Q: The target is a macrophage migration inhibitory factor-like protein from Enteropneusta, possibly one domain of it: MPVLTIFTNVSRDKIPSDSITTLTKLLVDLLQKDQKYISIHIRPDEMMGFNGTTDSCAHVTLVCIGKIGLEENKVYSKAIMEWLNTRLGIDATRMYISFISPERENIGYNYTTFAK

The starting binder is a nanobody: EVQLVESGGGVVQPGGSLRLSCAASGFSISDYNMYWYRQAAGIERELIASIIFEDFTLYVDSVKGRFTISRDNSENTMYLQMNSLRAEDTGLYYCAARPRGSSLPPTEENYYWGQGTLVTVSS

Co-folded model of the target and the binder:
């Protein structure tokens, strides 16, 4: 059930047209989860700031049942921030990524939850 | 044509060390995510270490701090350095590979597999 949400003030016309595909493949590689459970949400053109300036920045949330931990999150941070830097031109010091591992019973899918 | 061949297994005493090798042919390991799995008798294979992208390594808790995964792209070979070995580390060790950016599900049937090398930790 991975959900990646990216809020950015980068203009929509600067978001590569293949961003959903490339982020999905990145998450499959990082999380080892089937792409059929991966959801990507990119919100460009947001009114945002970092360090009191409106230069390019991003707020990111990765929600995943399991696979979240200190050493894992360091890997995810590097990979996701490299994607944001190379594709969107955002400096890594102007990004935050929040990592959230919900309980299975708190995620609904296909008319039920992921809890047994 | 695609092959993974493990070597370096053997018998070692508790607290000892071994270095496993996984020699790849038919592809460049720099383009693949690479994994070590182990299988104890009567148990399903378990993932124990991963080297993904160029430099990212991940380990399961039971081997963290004792095992180190690495690779040498010029020799097209992946390694597993196993230190402070314990009896519970006994098993058949497999290397596995999956192309980066593959759209196939990341499940065992979609990996390339070696045939395994046996590690026995006993006094």
């Amino acid at each position: 059930m991975p959900v990646l949400t990216i809020f950015t003030n980068v203009s929509r016309d600067k978001i590569p047209s293949d961003s959903i595909t490339t982020l999905t493949k990145l998450l499959v590689d990082l999380l080892q989860k089937d792409q059929k459970y991966i959801s990507i949400h990119i919100r460009p053109d947001e009114m945002m700031g970092f360090n009191g300036t409106t230069d390019s920045c991003a707020h990111v949330t990765l929600v995943c049942i399991g696979k979240i931990g200190l050493e894992e999150n360091k890997v995810y941070s590097k990979a996701i921030m490299e994607w944001l830097n190379t594709r969107l031109g955002i400096d890594a010091t102007r990004m935050y990524i929040s990592f959230i591992s919900p309980e299975r019973e708190n995620i609904g899918y296909n008319y039920t939850t992921f809890a047994k | 044509e695609v092959q993974l061949v493990e070597s370096g297994g053997g018998v070692v005493q508790p607290g000892g060390s071994l270095r496993l090798s996984c020699a790849a042919s038919g592809f460049s390991i720099s383009d693949y995510n690479m994994y070590w799995y182990r299988q104890a008798a009567g148990i399903e294979r378990e993932l124990i270490a991963s080297i993904i992208f160029e430099d990212f390594t991940l380990y399961v808790d039971s081997v963290k701090g004792r095992f180190t995964i690495s690779r040498d792209n010029s020799e097209n070979t992946m390694y597993l350095q196993m230190n402070s070995l314990r009896a519970e580390d006994t098993g058949l060790y497999y290397c596995a590979a999956r192309p980066r950016g593959s759209s196939l599900p990341p499940t065992e049937e979609n990996y390339y597999w070696g045939q395994g090398t046996l590690v026995t930790v006993s006094s």

Where is the site?

A: Mostly on helices, where the target presents K25, L26, V28, D29, L30 and Q35, along with E71, E72, V75, Y76, K78, A79 and E82. A loop adds Q32, K33 and D34. Numbering runs sequentially along each chain, with no antibody scheme. All structures and outcomes here are predictions rather than measurements, and real binding may differ.

Q: I'm deciding whether to order the binder's P106Q variant, in CDR3. Is it better or worse than the start?

A: The start has no reliable pose, so the proline's contacts are unknown. Predicted binding is worse. The variant cannot be placed either, leaving the drop unexplained, and the start remains the current lead.

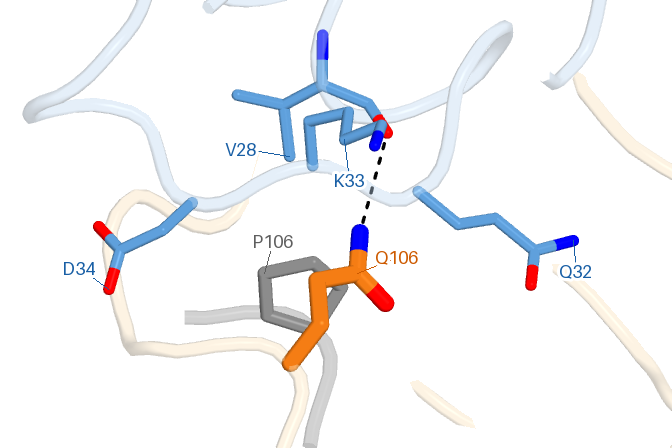
P106Q near target V28, Q32, K33 and D34, with the old side chain gray, the new one orange and target residues blue. In every panel, a dashed line is a polar contact in that particular model; some don't hold up in repeat predictions, and the text doesn't count them.

Q: Could S50Y in CDR2 with P99V in CDR3 cost the binder some grip?

A: Neither original residue has known partners. The predicted grip stays about as before. The pose is still uncertain, and neither mutation is kept.

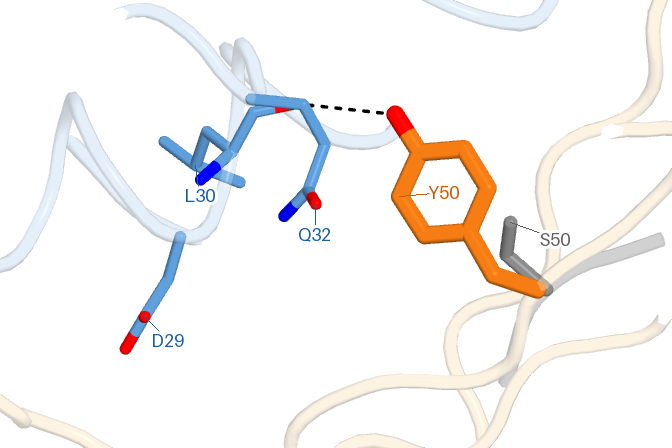
S50Y near target D29, L30 and Q32.

Q: How would you characterise R100G with G101F, both in CDR3?

A: Again, the old contacts are unknown. The step is unfavourable: modelled binding suffers. No clear pose emerges to explain why, and the pair is dropped.

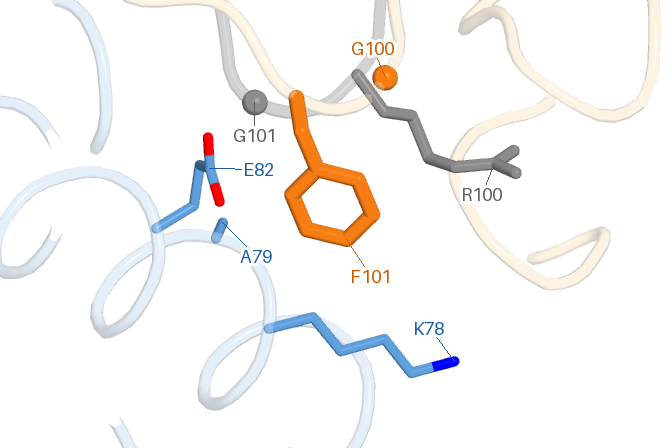
R100G and G101F near target K78, A79 and E82, with the old binder laid onto the new pose.

Q: Would you rate R100I as positive, negative or null for affinity?

A: The arginine has no assignable contacts. The prediction is positive, and this variant becomes the current lead. The binder now takes a definite pose, with I100 just grazing target D29. So light a contact hardly explains the gain; perhaps isoleucine favors a more suitable CDR3 shape.

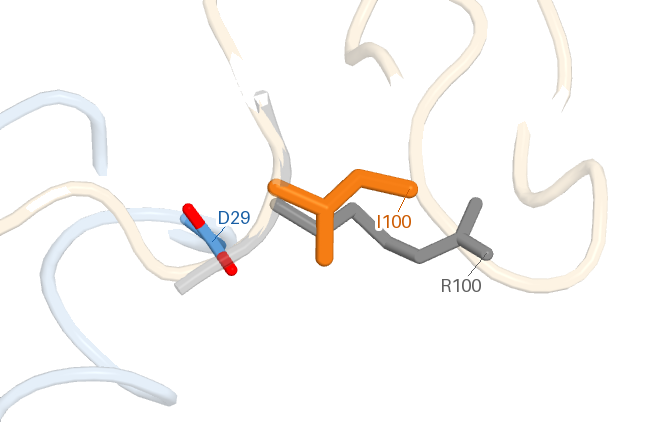
R100I beside target D29.

Q: Following S103T and P106Q, how does the binder compare with the current lead?

A: In CDR3, S103 brushes target K25 and Q35, while P106 rests against target V28, Q32, K33 and D34. The variant is predicted to bind far worse. Its pose becomes uncertain, and this step alone cannot separate the two mutations.

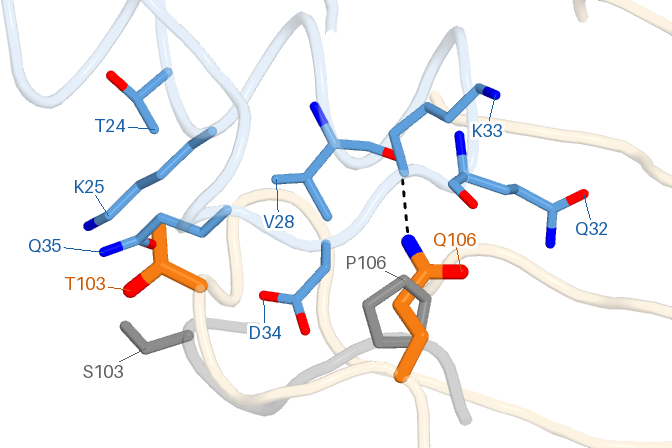
S103T and P106Q near target K25, V28, Q32, K33, D34 and Q35.

Q: Does P106Q alone weaken the current lead?

A: It replaces that same proline lying against target V28 and the loop. Yes, predicted binding falls sharply, and no dependable pose remains. Proline's rigidity may support CDR3 in this version of the interface. The current lead still carries only R100I.

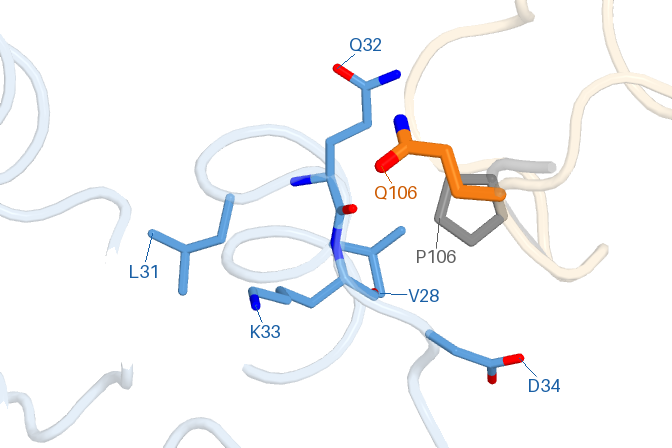
P106Q laid onto the earlier pose, near target V28, L31, Q32, K33 and D34.

Q: If I order F53I, in CDR2, together with P106Q, should I expect better or worse?

A: F53 lies against target L26, D29, L30 and A79, and P106 sits as before. Better: predicted binding improves, and both mutations join R100I in the current lead.

I53 keeps to target D29 and L30. Q106 covers target Q32, K33 and D34, with a backbone hydrogen bond to D34. Binder R98 loses its salt bridge to target D29, and binder P105 eases off target D34. Since P106Q alone does so poorly, F53I makes the difference in this pairing, perhaps because a smaller side chain lets the binder settle in a way that accommodates glutamine. Whether Q106 itself helps is unresolved.

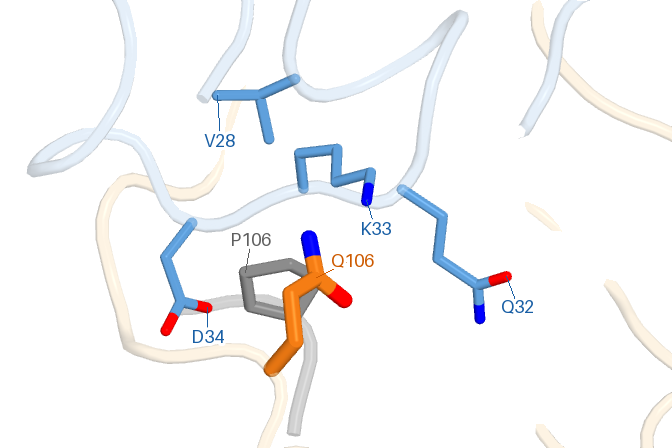
P106Q near target V28, Q32, K33 and D34.

Q: Could S102T, in CDR3, loosen the grip?

A: S102 only skims target V28. Yes, the modelled grip loosens greatly, and the binder has no settled placement. That faint contact doesn't explain it, though a branched side chain might strain the loop.

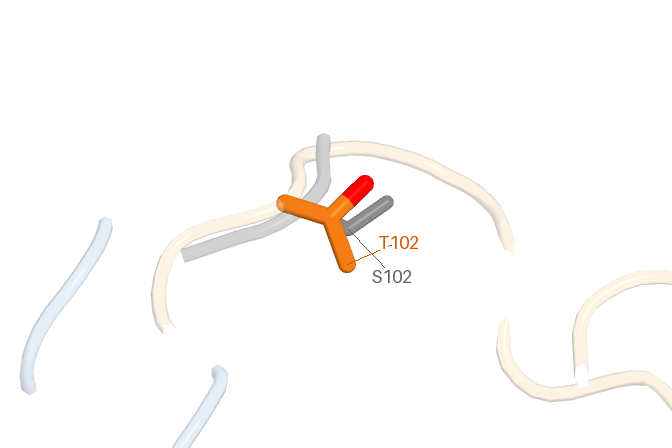
S102T, with no target residue close enough to draw.

Q: What is the effect of I53N with Q106T?

A: I53 leans on target D29 and L30, and Q106 on the target loop. The effect is strongly unfavourable for predicted binding, with no trustworthy pose. Short, polar asparagine may cover target L30 poorly, but either mutation could be responsible.

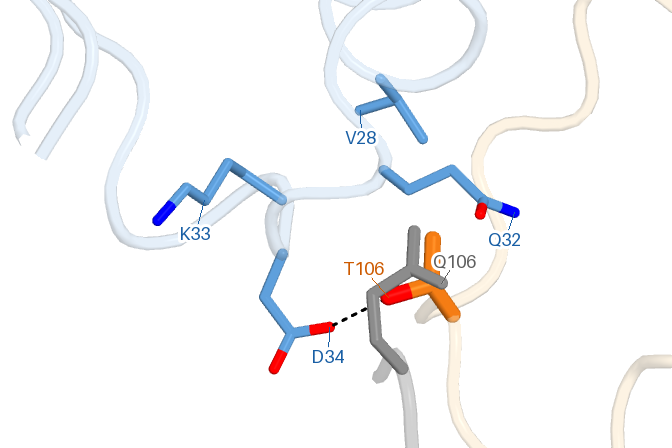
Q106T near target V28, Q32, K33 and D34.

Q: Is I53E positive, negative or null?

A: It replaces the isoleucine on target D29 and L30. Negative, most likely, and by a large predicted margin. The new contacts cannot be read, but a carboxylate here would plausibly repel target D29.

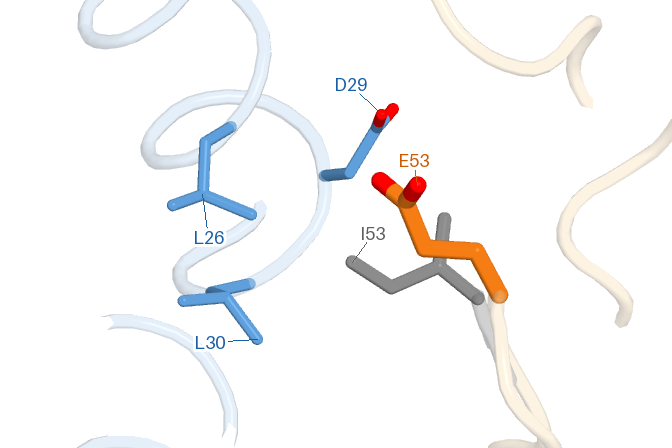
I53E laid onto the earlier pose, near target L26, D29 and L30.

Q: After S102G, how does the binder compare?

A: This is again the serine at the edge of target V28. The variant is expected to bind far worse than the current lead, and its pose is unresolved. With both a larger and a smaller residue faring badly, serine may be maintaining the loop's shape.

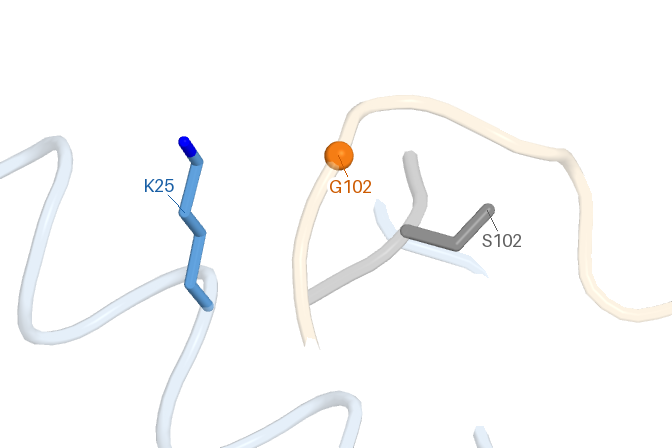
S102G laid onto the earlier pose, near target K25.

Q: Does F56I, in CDR2, weaken binding?

A: F56 sits against target V75, K78 and A79. Yes, computed binding weakens severely, and the pose is no longer clear. Isoleucine is also hydrophobic, so this helix face probably needs the ring's breadth and reach.

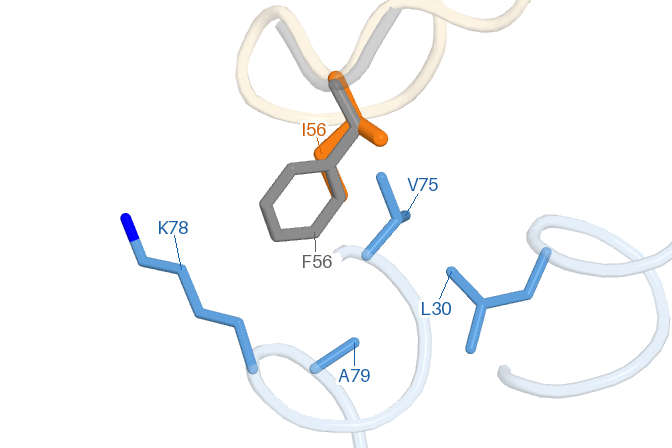
F56I laid onto the earlier pose, near target L30, V75, K78 and A79.

Q: Would P105K, in CDR3, be a better or worse one to order?

A: P105 makes only glancing contact with target D34. Much worse: predicted binding drops steeply. Lysine might seem a natural partner for that aspartate, but no reliable pose supports the pairing. Proline's restraint on the backbone may matter more.

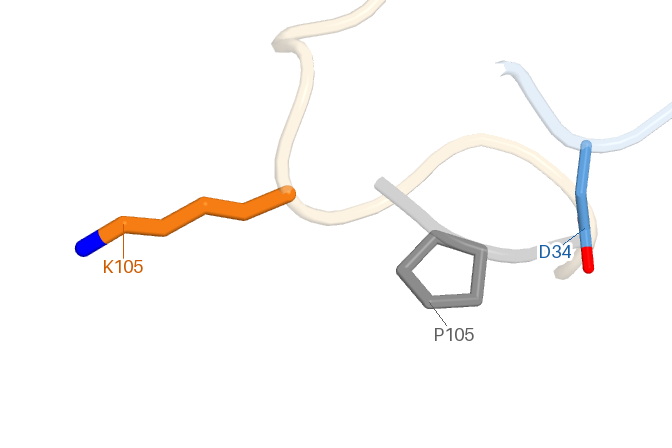
P105K laid onto the earlier pose, near target D34.

Q: Could Y35G, in CDR1, cost some grip?

A: Binder Y35 presses against target Q32. Yes, the expected grip is far looser, and the binder's position becomes doubtful. Glycine presumably leaves a gap where the ring supports that glutamine, and it may also unsettle the nanobody's fold.

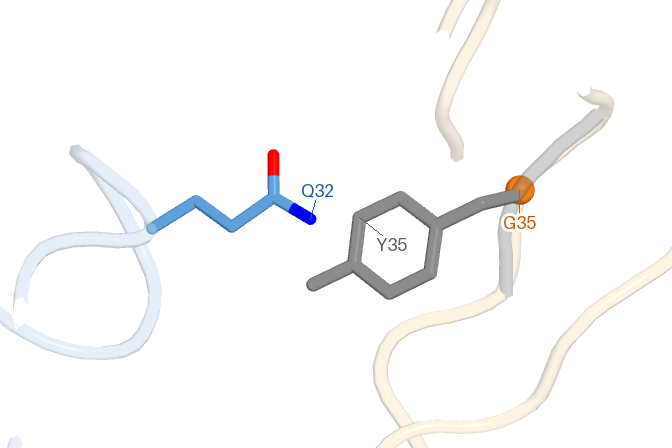
Y35G laid onto the earlier pose, near target Q32.

Q: How would you describe the effect of S103W?

A: In the current lead, S103 lightly touches target Q35. Very unfavourable: modelled binding suffers badly. There is no firm pose to inspect, though tryptophan may be too bulky for this part of CDR3.

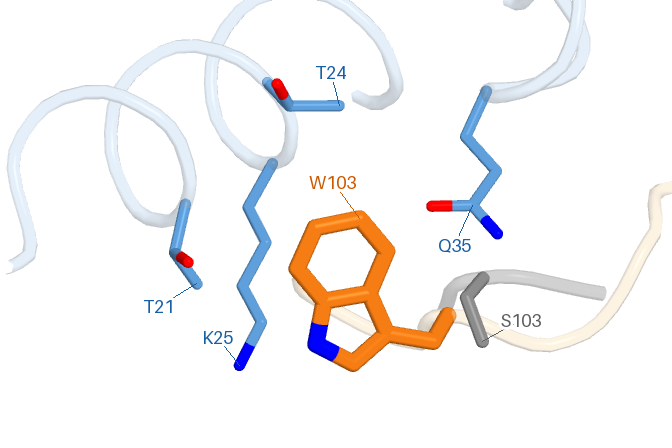
S103W near target T21, T24, K25 and Q35.

Q: How do you rate R98V, in CDR3?

A: R98 now only grazes target V28. The prediction is negative, though less drastic than for S103W. V98 has no consistent target contact, and binder Q106 gains contact with target V28 while losing its backbone hydrogen bond to target D34. Arginine may therefore help indirectly by positioning CDR3, and it stays.

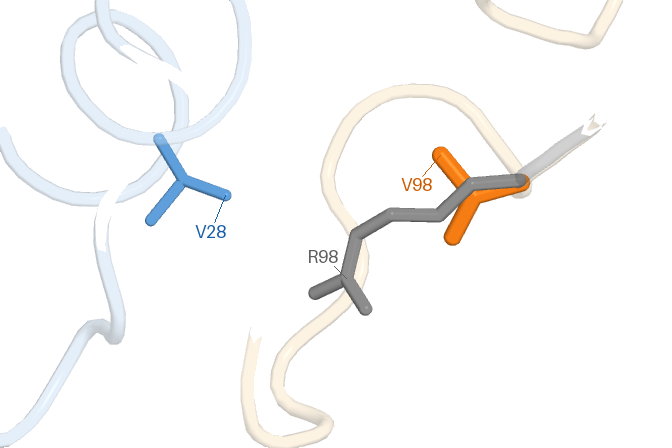
R98V near target V28.

Q: Following Y35W and G101Y, where does the binder stand?

A: Y35 lies against target Q32, and G101 makes a backbone hydrogen bond to target D29. It is predicted to bind far worse than the current lead, and it cannot be placed with confidence. Both mutations add bulk, so crowding is plausible, but neither can be singled out.

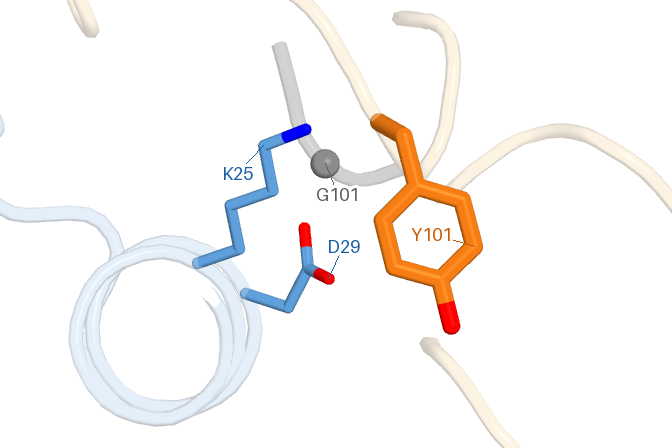
G101Y laid onto the earlier pose, near target K25 and D29.

Q: Does I53R weaken binding?

A: I53 contacts target D29 and L30. No, predicted binding strengthens, and this becomes the current lead. R53 lies along target L26 and D29 and forms a salt bridge with D29. Nearby, binder N33 and I52 gain packing against target D29, and binder F56 reaches target L30. Arginine probably suits the spot because its long stem can pack while its tip complements the acid, which also fits glutamate's poor showing.

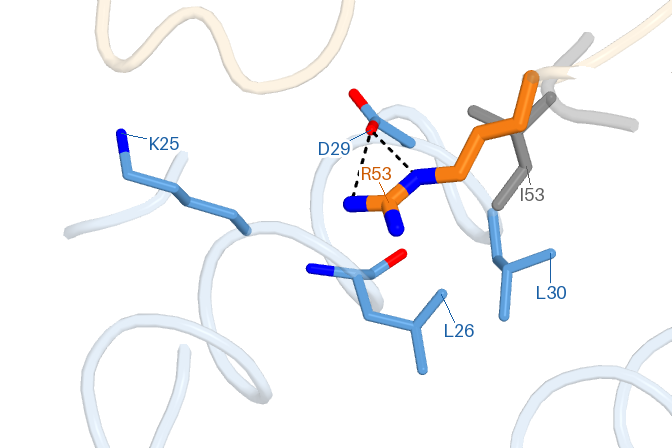
I53R near target K25, L26, D29 and L30.

Q: Which design comes out best overall?

A: The one carrying F53R, R100I and P106Q relative to the start. It is predicted to bind far better than the start, with a confidently modelled interface: EVQLVESGGGVVQPGGSLRLSCAASGFSISDYNMYWYRQAAGIERELIASIIREDFTLYVDSVKGRFTISRDNSENTMYLQMNSLRAEDTGLYYCAARPIGSSLPQTEENYYWGQGTLVTVSS

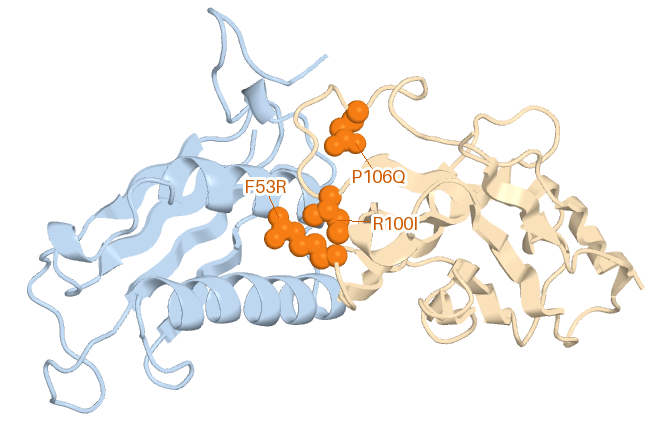
The final complex, with the target pale blue, the binder pale orange and side chains that differ from the start as orange spheres.

Q: What does this target want from a binder?

A: The predictions favor surrounding target D29 with a long, positive side chain at binder position 53, packing from I52, and hydrogen bonds from N33 and the G101 backbone. They favor an aromatic ring at binder position 56, over target L30, V75, K78 and A79. At the target loop, binder Y35 and Q106 rest against Q32, and Q106 has a backbone hydrogen bond to D34.

Other modelled contacts go untested by mutation. Binder Y37 and Y111 hydrogen-bond to target Q32, binder L58 covers target E72, V75 and Y76, and binder D55 and K64 form salt bridges with target K78 and E72, respectively. Binder D61 sits near target E72, a possible source of repulsion.

In CDR3, the predictions favor isoleucine over arginine at 100, and keeping R98, S102, S103 and P105 despite their sparse contacts. They argue against an acid at 53, removing the rings at 35 or 56, and introducing Q106 while phenylalanine still occupies 53.